# Fitting a helical minibinder to AdaA

Oily side chains gain from being buried, while charged ones pay a price for leaving water unless they find a partner. This site on AdaA, a bifunctional transcriptional activator and DNA repair enzyme from Pseudovibrio, presents both kinds: its helices and loops mix phenylalanines and methionines with acids and bases. A binder has to accommodate them together.

Target sequence: MDYIEQNICEDLSLAQIADAACFSPYHFHRIFKAMTGETVNQFTSRVRVEKAARRLKQNASISITDAALDMGFASPSTFARSFQARFGMSASQWRRDATASVEAFDGETMVLERPASELVADKVEVCKLEPRTVAYVRRTGNFQERPEIFGEAFGALMAWAGPRGLMHGAEMMCLFHDDPQVTDVEQMRFSSCLTLRGPANVEGEVGKMVVGGGRYACGHFVITHDQSQAAWEYMYGTWLPLSGYEPENIPCFQLYPSMTGETGPQSAVICIPVRPLS

Starting binder, 69 residues in three helices: SNSEEKIMEVIEETLERFFNKLKKRGGISKEKIEALMGMLAAELVKEFKLYFHGVPEVQKIYNRFIDQL

The structures here are computed, so every effect on binding is a prediction, not a measurement. Each trial mutates the parent, the best binder so far.

## Trial 1: Glu16 to Arg, Glu31 to Lys

Neither Glu16 in binder helix 1 nor Glu31 in helix 2 touches the target consistently. Replacing both is predicted to be beneficial, and the variant becomes the parent. The binder repositions, and Lys31 lies against target Leu277 and Ser278, hydrogen bonding to the serine's backbone. That link may explain the gain, though Arg16, still without a lasting contact, could contribute through overall charge.

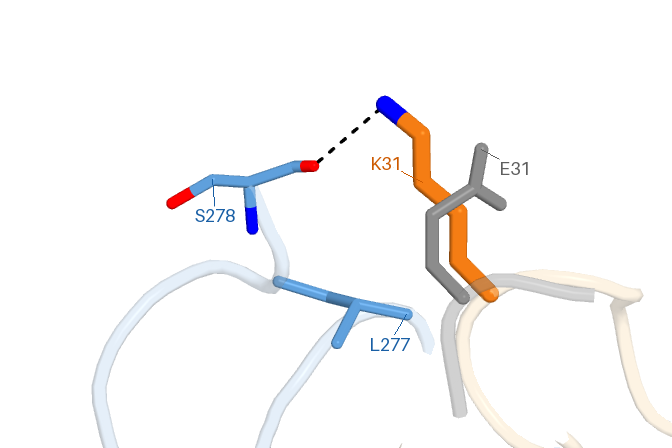
Glu31 to Lys near target Leu277 and Ser278, with the old side chain gray, the new one orange and target residues blue. These views use one predicted model apiece and draw its polar contacts as dashes; the description keeps to bonds found in a majority of the models.

## Trial 2: Thr14 to Val, Ala35 to Lys

Binder Thr14 rests on target Phe43, and Ala35, in helix 2, on target Ala21 and Phe23. The pair of mutations is predicted to be neutral, so the parent stays. Val14 adds target Thr44 and Val47, while Lys35 forms a salt bridge with target Glu246 and a hydrogen bond to Ser278. Losses may offset this: binder Lys21 leaves target Phe43, and binder Glu47 loses its hydrogen bond to target Asn41.

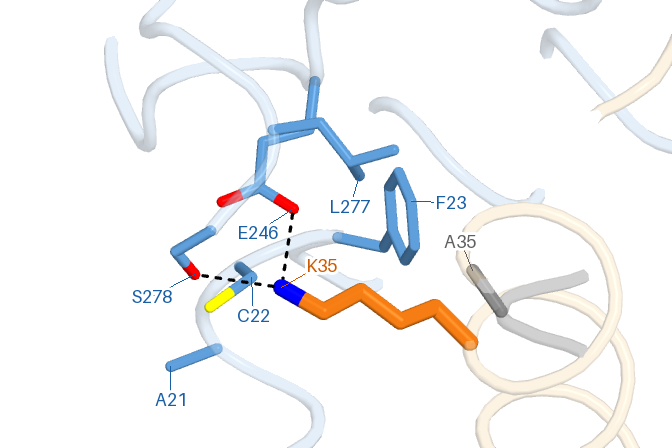
Ala35 to Lys, with target Ala21, Phe23, Glu246, Leu277 and Ser278.

## Trial 3: Pro56 to Val

Pro56, early in binder helix 3, has no regular partner on the target. Valine here is predicted to be strongly deleterious and is dropped. It finds no partner either, but the binder shifts. The contacts don't explain the loss; perhaps proline's rigid ring helps set up the helix.

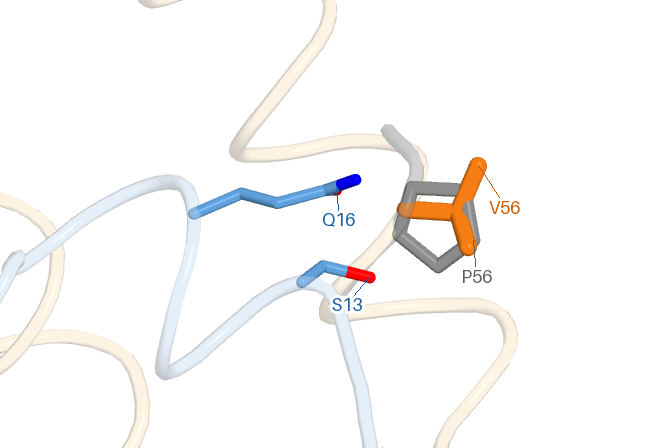
Pro56 to Val, with target Ser13 and Gln16.

## Trial 4: Phe18 to Ile

From binder helix 1, Phe18 presses against target Phe32 and Thr36. The mutation is predicted to be very harmful, and phenylalanine stays. Ile18 keeps Phe32 and trades Thr36 for Phe43, while the binder moves and sheds other helix 1 contacts. A smaller, branched side chain probably cannot fill the space of a flat ring.

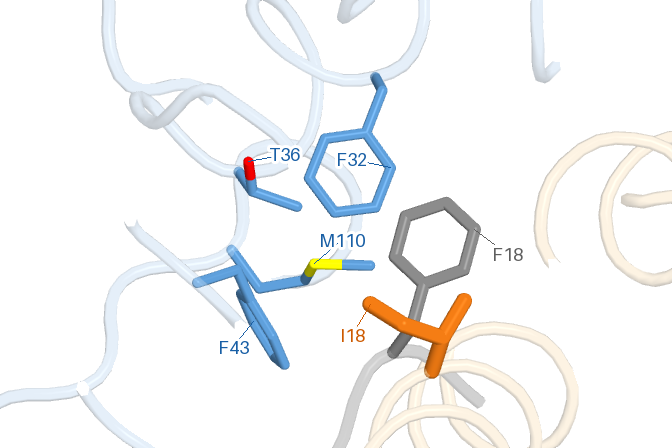
Phe18 to Ile, with target Phe32, Thr36 and Phe43.

## Trial 5: Phe18 to Pro, Ala35 to Val

Binder Phe18 again starts against target Phe32 and Thr36, and binder Ala35 against target Ala21 and Phe23. This combination is predicted to be severely deleterious and is discarded. No reliable binding arrangement emerges. Proline removes the aromatic ring and probably disrupts helix 1, though valine's share is unknown.

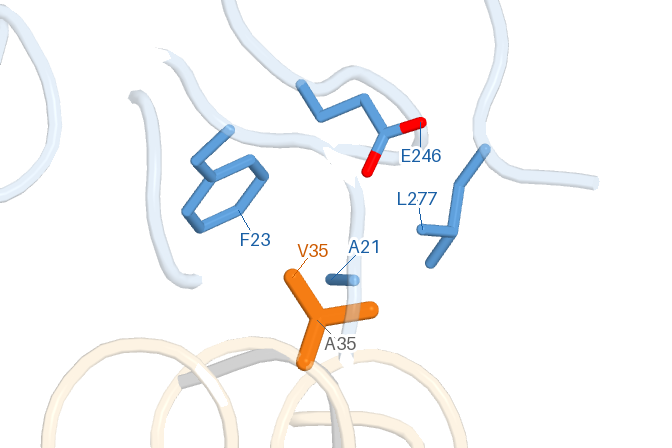
Ala35 to Val, overlaid on the parent's pose, with target Ala21, Phe23, Glu246 and Leu277.

## Trial 6: Lys6 to Leu, Ser29 to Pro, Lys32 to Thr, Ala35 to Lys

Binder Lys6 touches target Asp70, Met71 and the similarly charged Arg55. Ser29, in a binder loop, grazes target Leu277. Binder Lys32 contacts target Pro241 and Leu277 and hydrogen bonds to the backbone of Leu240 and Tyr245, while binder Ala35 meets target Ala21 and Phe23.

Together, the mutations are predicted to be helpful, and all four carry forward. Leu6 keeps the same neighbors without the charge repulsion, Pro29 settles onto Leu277, and Thr32 gives up the backbone bonds. Lys35 again pairs with target Glu246 and Ser278. Elsewhere, binder Glu9 gains a salt bridge to target Lys51. Relieved repulsion and a snugger loop are plausible reasons, but no single mutation can claim the credit.

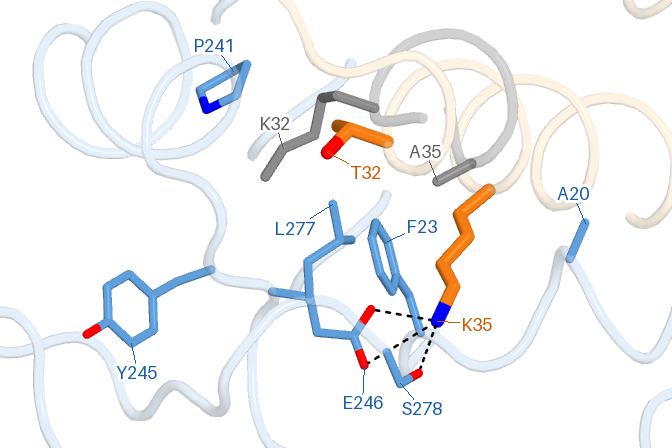
Ala35 to Lys and Lys32 to Thr, with target Phe23, Pro241, Tyr245, Glu246, Leu277 and Ser278.

## Trial 7: Gly27 to Met, Lys35 to Asn

Gly27, in the binder's loop, brushes target Leu242; binder Lys35 engages target Ala20, Phe23, Glu246, Leu277 and Ser278. Changing both is predicted to be harmless but brings no gain, so the parent stands. Met27 also only skims Leu242. Asn35 touches target Ala21 and hydrogen bonds to Glu246, suggesting that a neutral donor can stand in for the salt bridge.

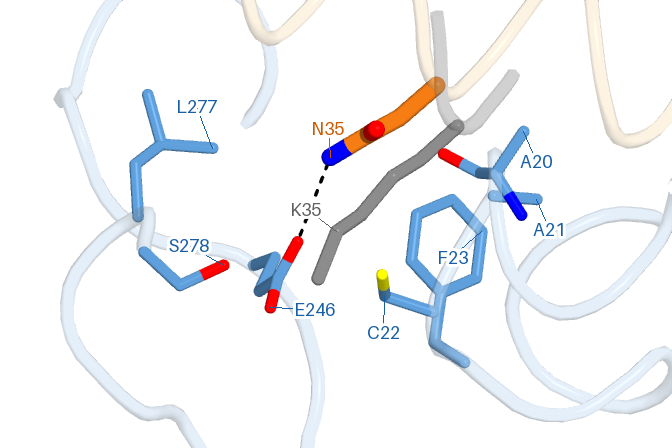
Lys35 to Asn, with target Ala21, Phe23, Glu246 and Ser278.

## Trial 8: Val10 to Ile, Glu13 to Lys, Phe18 to Leu, Lys46 to Tyr

Along binder helix 1, Val10 meets target Val47 and Arg48, Glu13 meets Val47, and Phe18 now spans Phe32, Thr36 and Phe43. Binder Lys46, in helix 2, lacks a consistent contact. The set is predicted to be harmful and is rejected. Ile10 adds target Lys51 and Met71, and Tyr46 finds no partner. Lys13 puts positive charge near target Arg54, and Leu18 retains only Phe32; either could account for the decline.

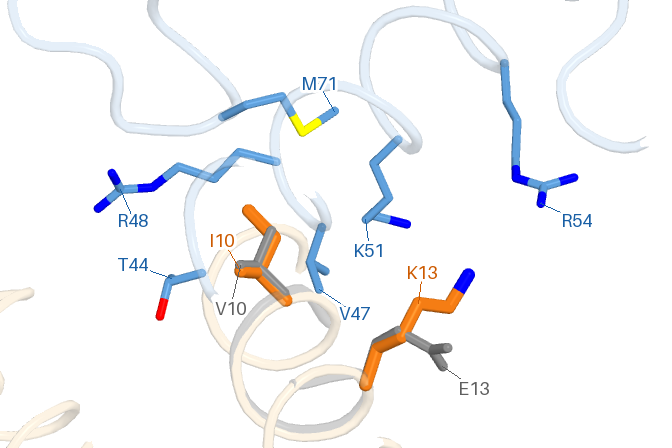
Val10 to Ile and Glu13 to Lys, with target Val47, Arg48, Lys51, Arg54 and Met71.

## Trial 9: Glu13 to Leu, Tyr62 to Asp

Binder Glu13 leans on target Val47, and Tyr62, in helix 3, just reaches target Ala20. The result is predicted to be neutral, leaving the parent unchanged. Leu13 keeps Val47, while Asp62 loses touch with the target. Position 13 apparently does not need its negative charge.

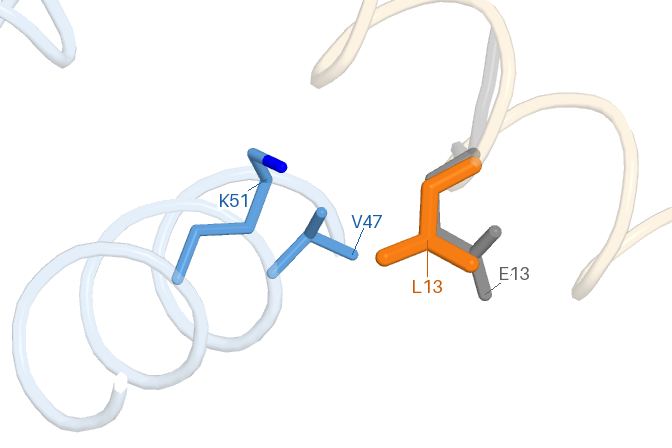
Glu13 to Leu, with target Val47 and Lys51.

## Trial 10: Leu40 to Arg, Tyr51 to Lys

Leu40, in binder helix 2, nestles against target Phe32 and Val40; Tyr51, in a binder loop, makes no lasting contact. These mutations are predicted to be highly deleterious and are not kept. The binder has no dependable placement. Forcing arginine into an oily patch is the likely cause, although losing tyrosine could also unsettle the fold.

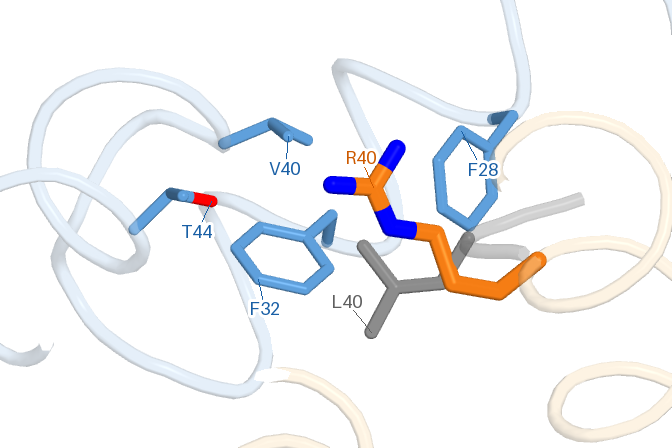
Leu40 to Arg, overlaid on the parent's pose, with target Phe28, Phe32 and Val40.

## Trial 11: Glu43 to His

Glu43, in binder helix 2, lies along target Phe28 and His29 and hydrogen bonds to the latter. Histidine is predicted to be deleterious, so glutamate remains. His43 touches only target Val40, and binder Glu9 loses its salt bridge to target Lys51. The flexible acid seems better placed than a ring to pair with His29.

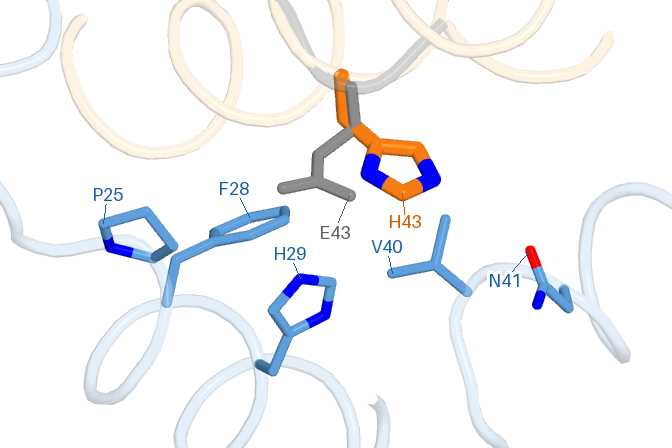
Glu43 to His, with target Phe28, His29 and Val40.

## Trial 12: Leu36 to Ala, Val58 to Pro

Leu36, in binder helix 2, fits against target Phe23, Phe28 and Ile31, whereas Val58, in helix 3, has no regular target contact. The double mutation is predicted to be very harmful and is set aside. No trustworthy complex results. Alanine could leave a cavity and proline could distort helix 3, but this trial cannot separate the two.

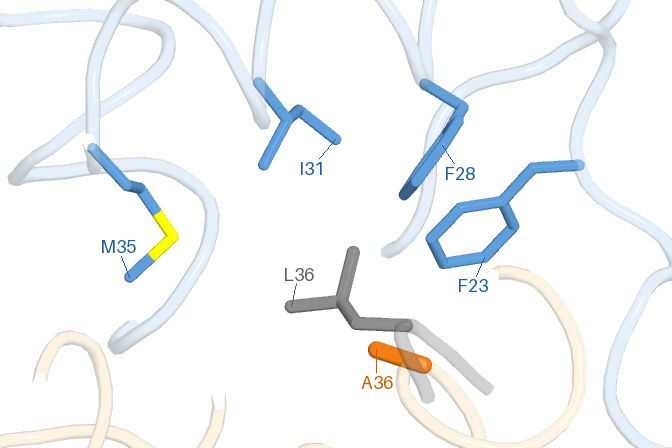
Leu36 to Ala, overlaid on the parent's pose, with target Phe23, Phe28 and Ile31.

## Trial 13: Gln59 to Lys

Gln59, in binder helix 3, lightly touches target Ser13, Gln16 and Ile17. On its own, this mutation is predicted to be beneficial, giving a new parent. Lys59 runs along Gln16 and Ile17, hydrogen bonds to the Gln16 backbone and forms a salt bridge with target Asp19. Binder Ala42 also gains target Leu14, and binder Tyr62 gains target Ile17 and Ala18. Lysine's reach and charge probably secure this edge.

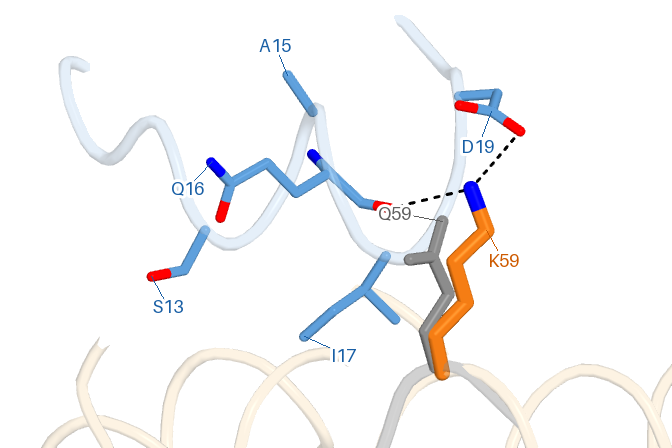
Gln59 to Lys, with target Ser13, Gln16, Ile17 and Asp19.

## Trial 14: Lys21 to Arg

Lys21, in binder helix 1, rests against target Phe43. Arginine is predicted to be neutral, and the parent is retained. Arg21 moves to target Thr36 and hydrogen bonds to its backbone, but sits near the positive target Arg46. These effects may cancel.

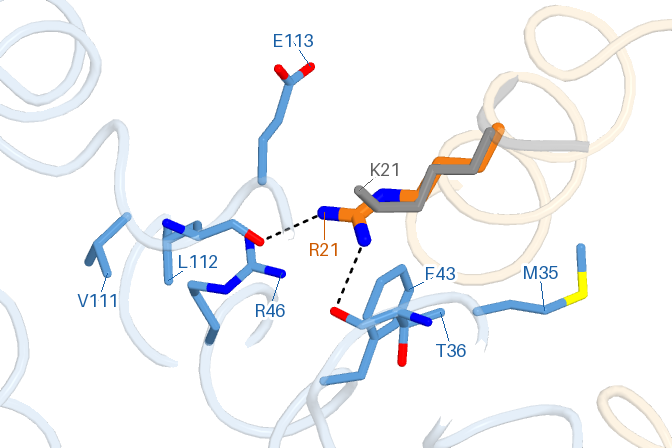
Lys21 to Arg, with target Thr36, Phe43 and Arg46.

## What this target wants from a binder

The best design comes from trial 13 and is predicted to be a large improvement on the start, with a confidently modeled interface. It carries Lys6 to Leu, Glu16 to Arg, Ser29 to Pro, Glu31 to Lys, Lys32 to Thr, Ala35 to Lys and Gln59 to Lys.

Final sequence: SNSEELIMEVIEETLRRFFNKLKKRGGIPKKTIEKLMGMLAAELVKEFKLYFHGVPEVKKIYNRFIDQL

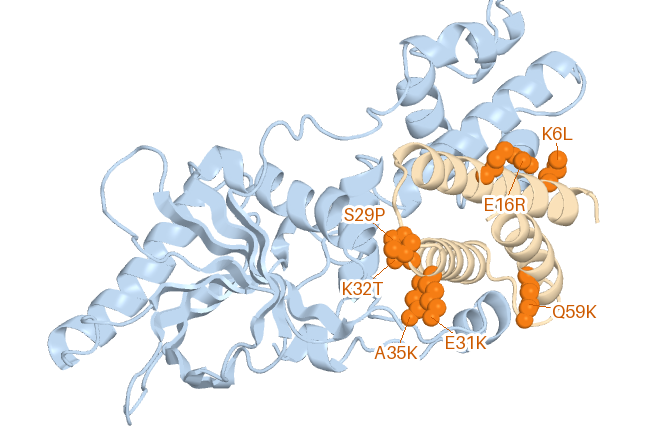
The final complex, with the target pale blue, the binder pale orange and side chains that differ from the start as orange spheres.

The predictions favor a hydrophobic center: an aromatic ring at binder position 18 against target Phe32, Thr36 and Phe43, and leucines at 36 and 40 against the patch around target Phe28 and Phe32. The leucines were changed only alongside other mutations, so their case is less certain.

Around that center, they favor matched polar partners, most clearly binder Glu43 for target His29 and binder Lys59 for target Asp19. Grouped mutations also support binder Lys31 beside target Ser278, a hydrogen bond donor at 35 for target Glu246, and a nonpolar residue at 6 near target Met71.

They argue for keeping binder Pro56, and against shrinking the central side chains or burying charge among them. New mid-helix prolines and positive charge at binder position 13, near target Arg54, also look risky.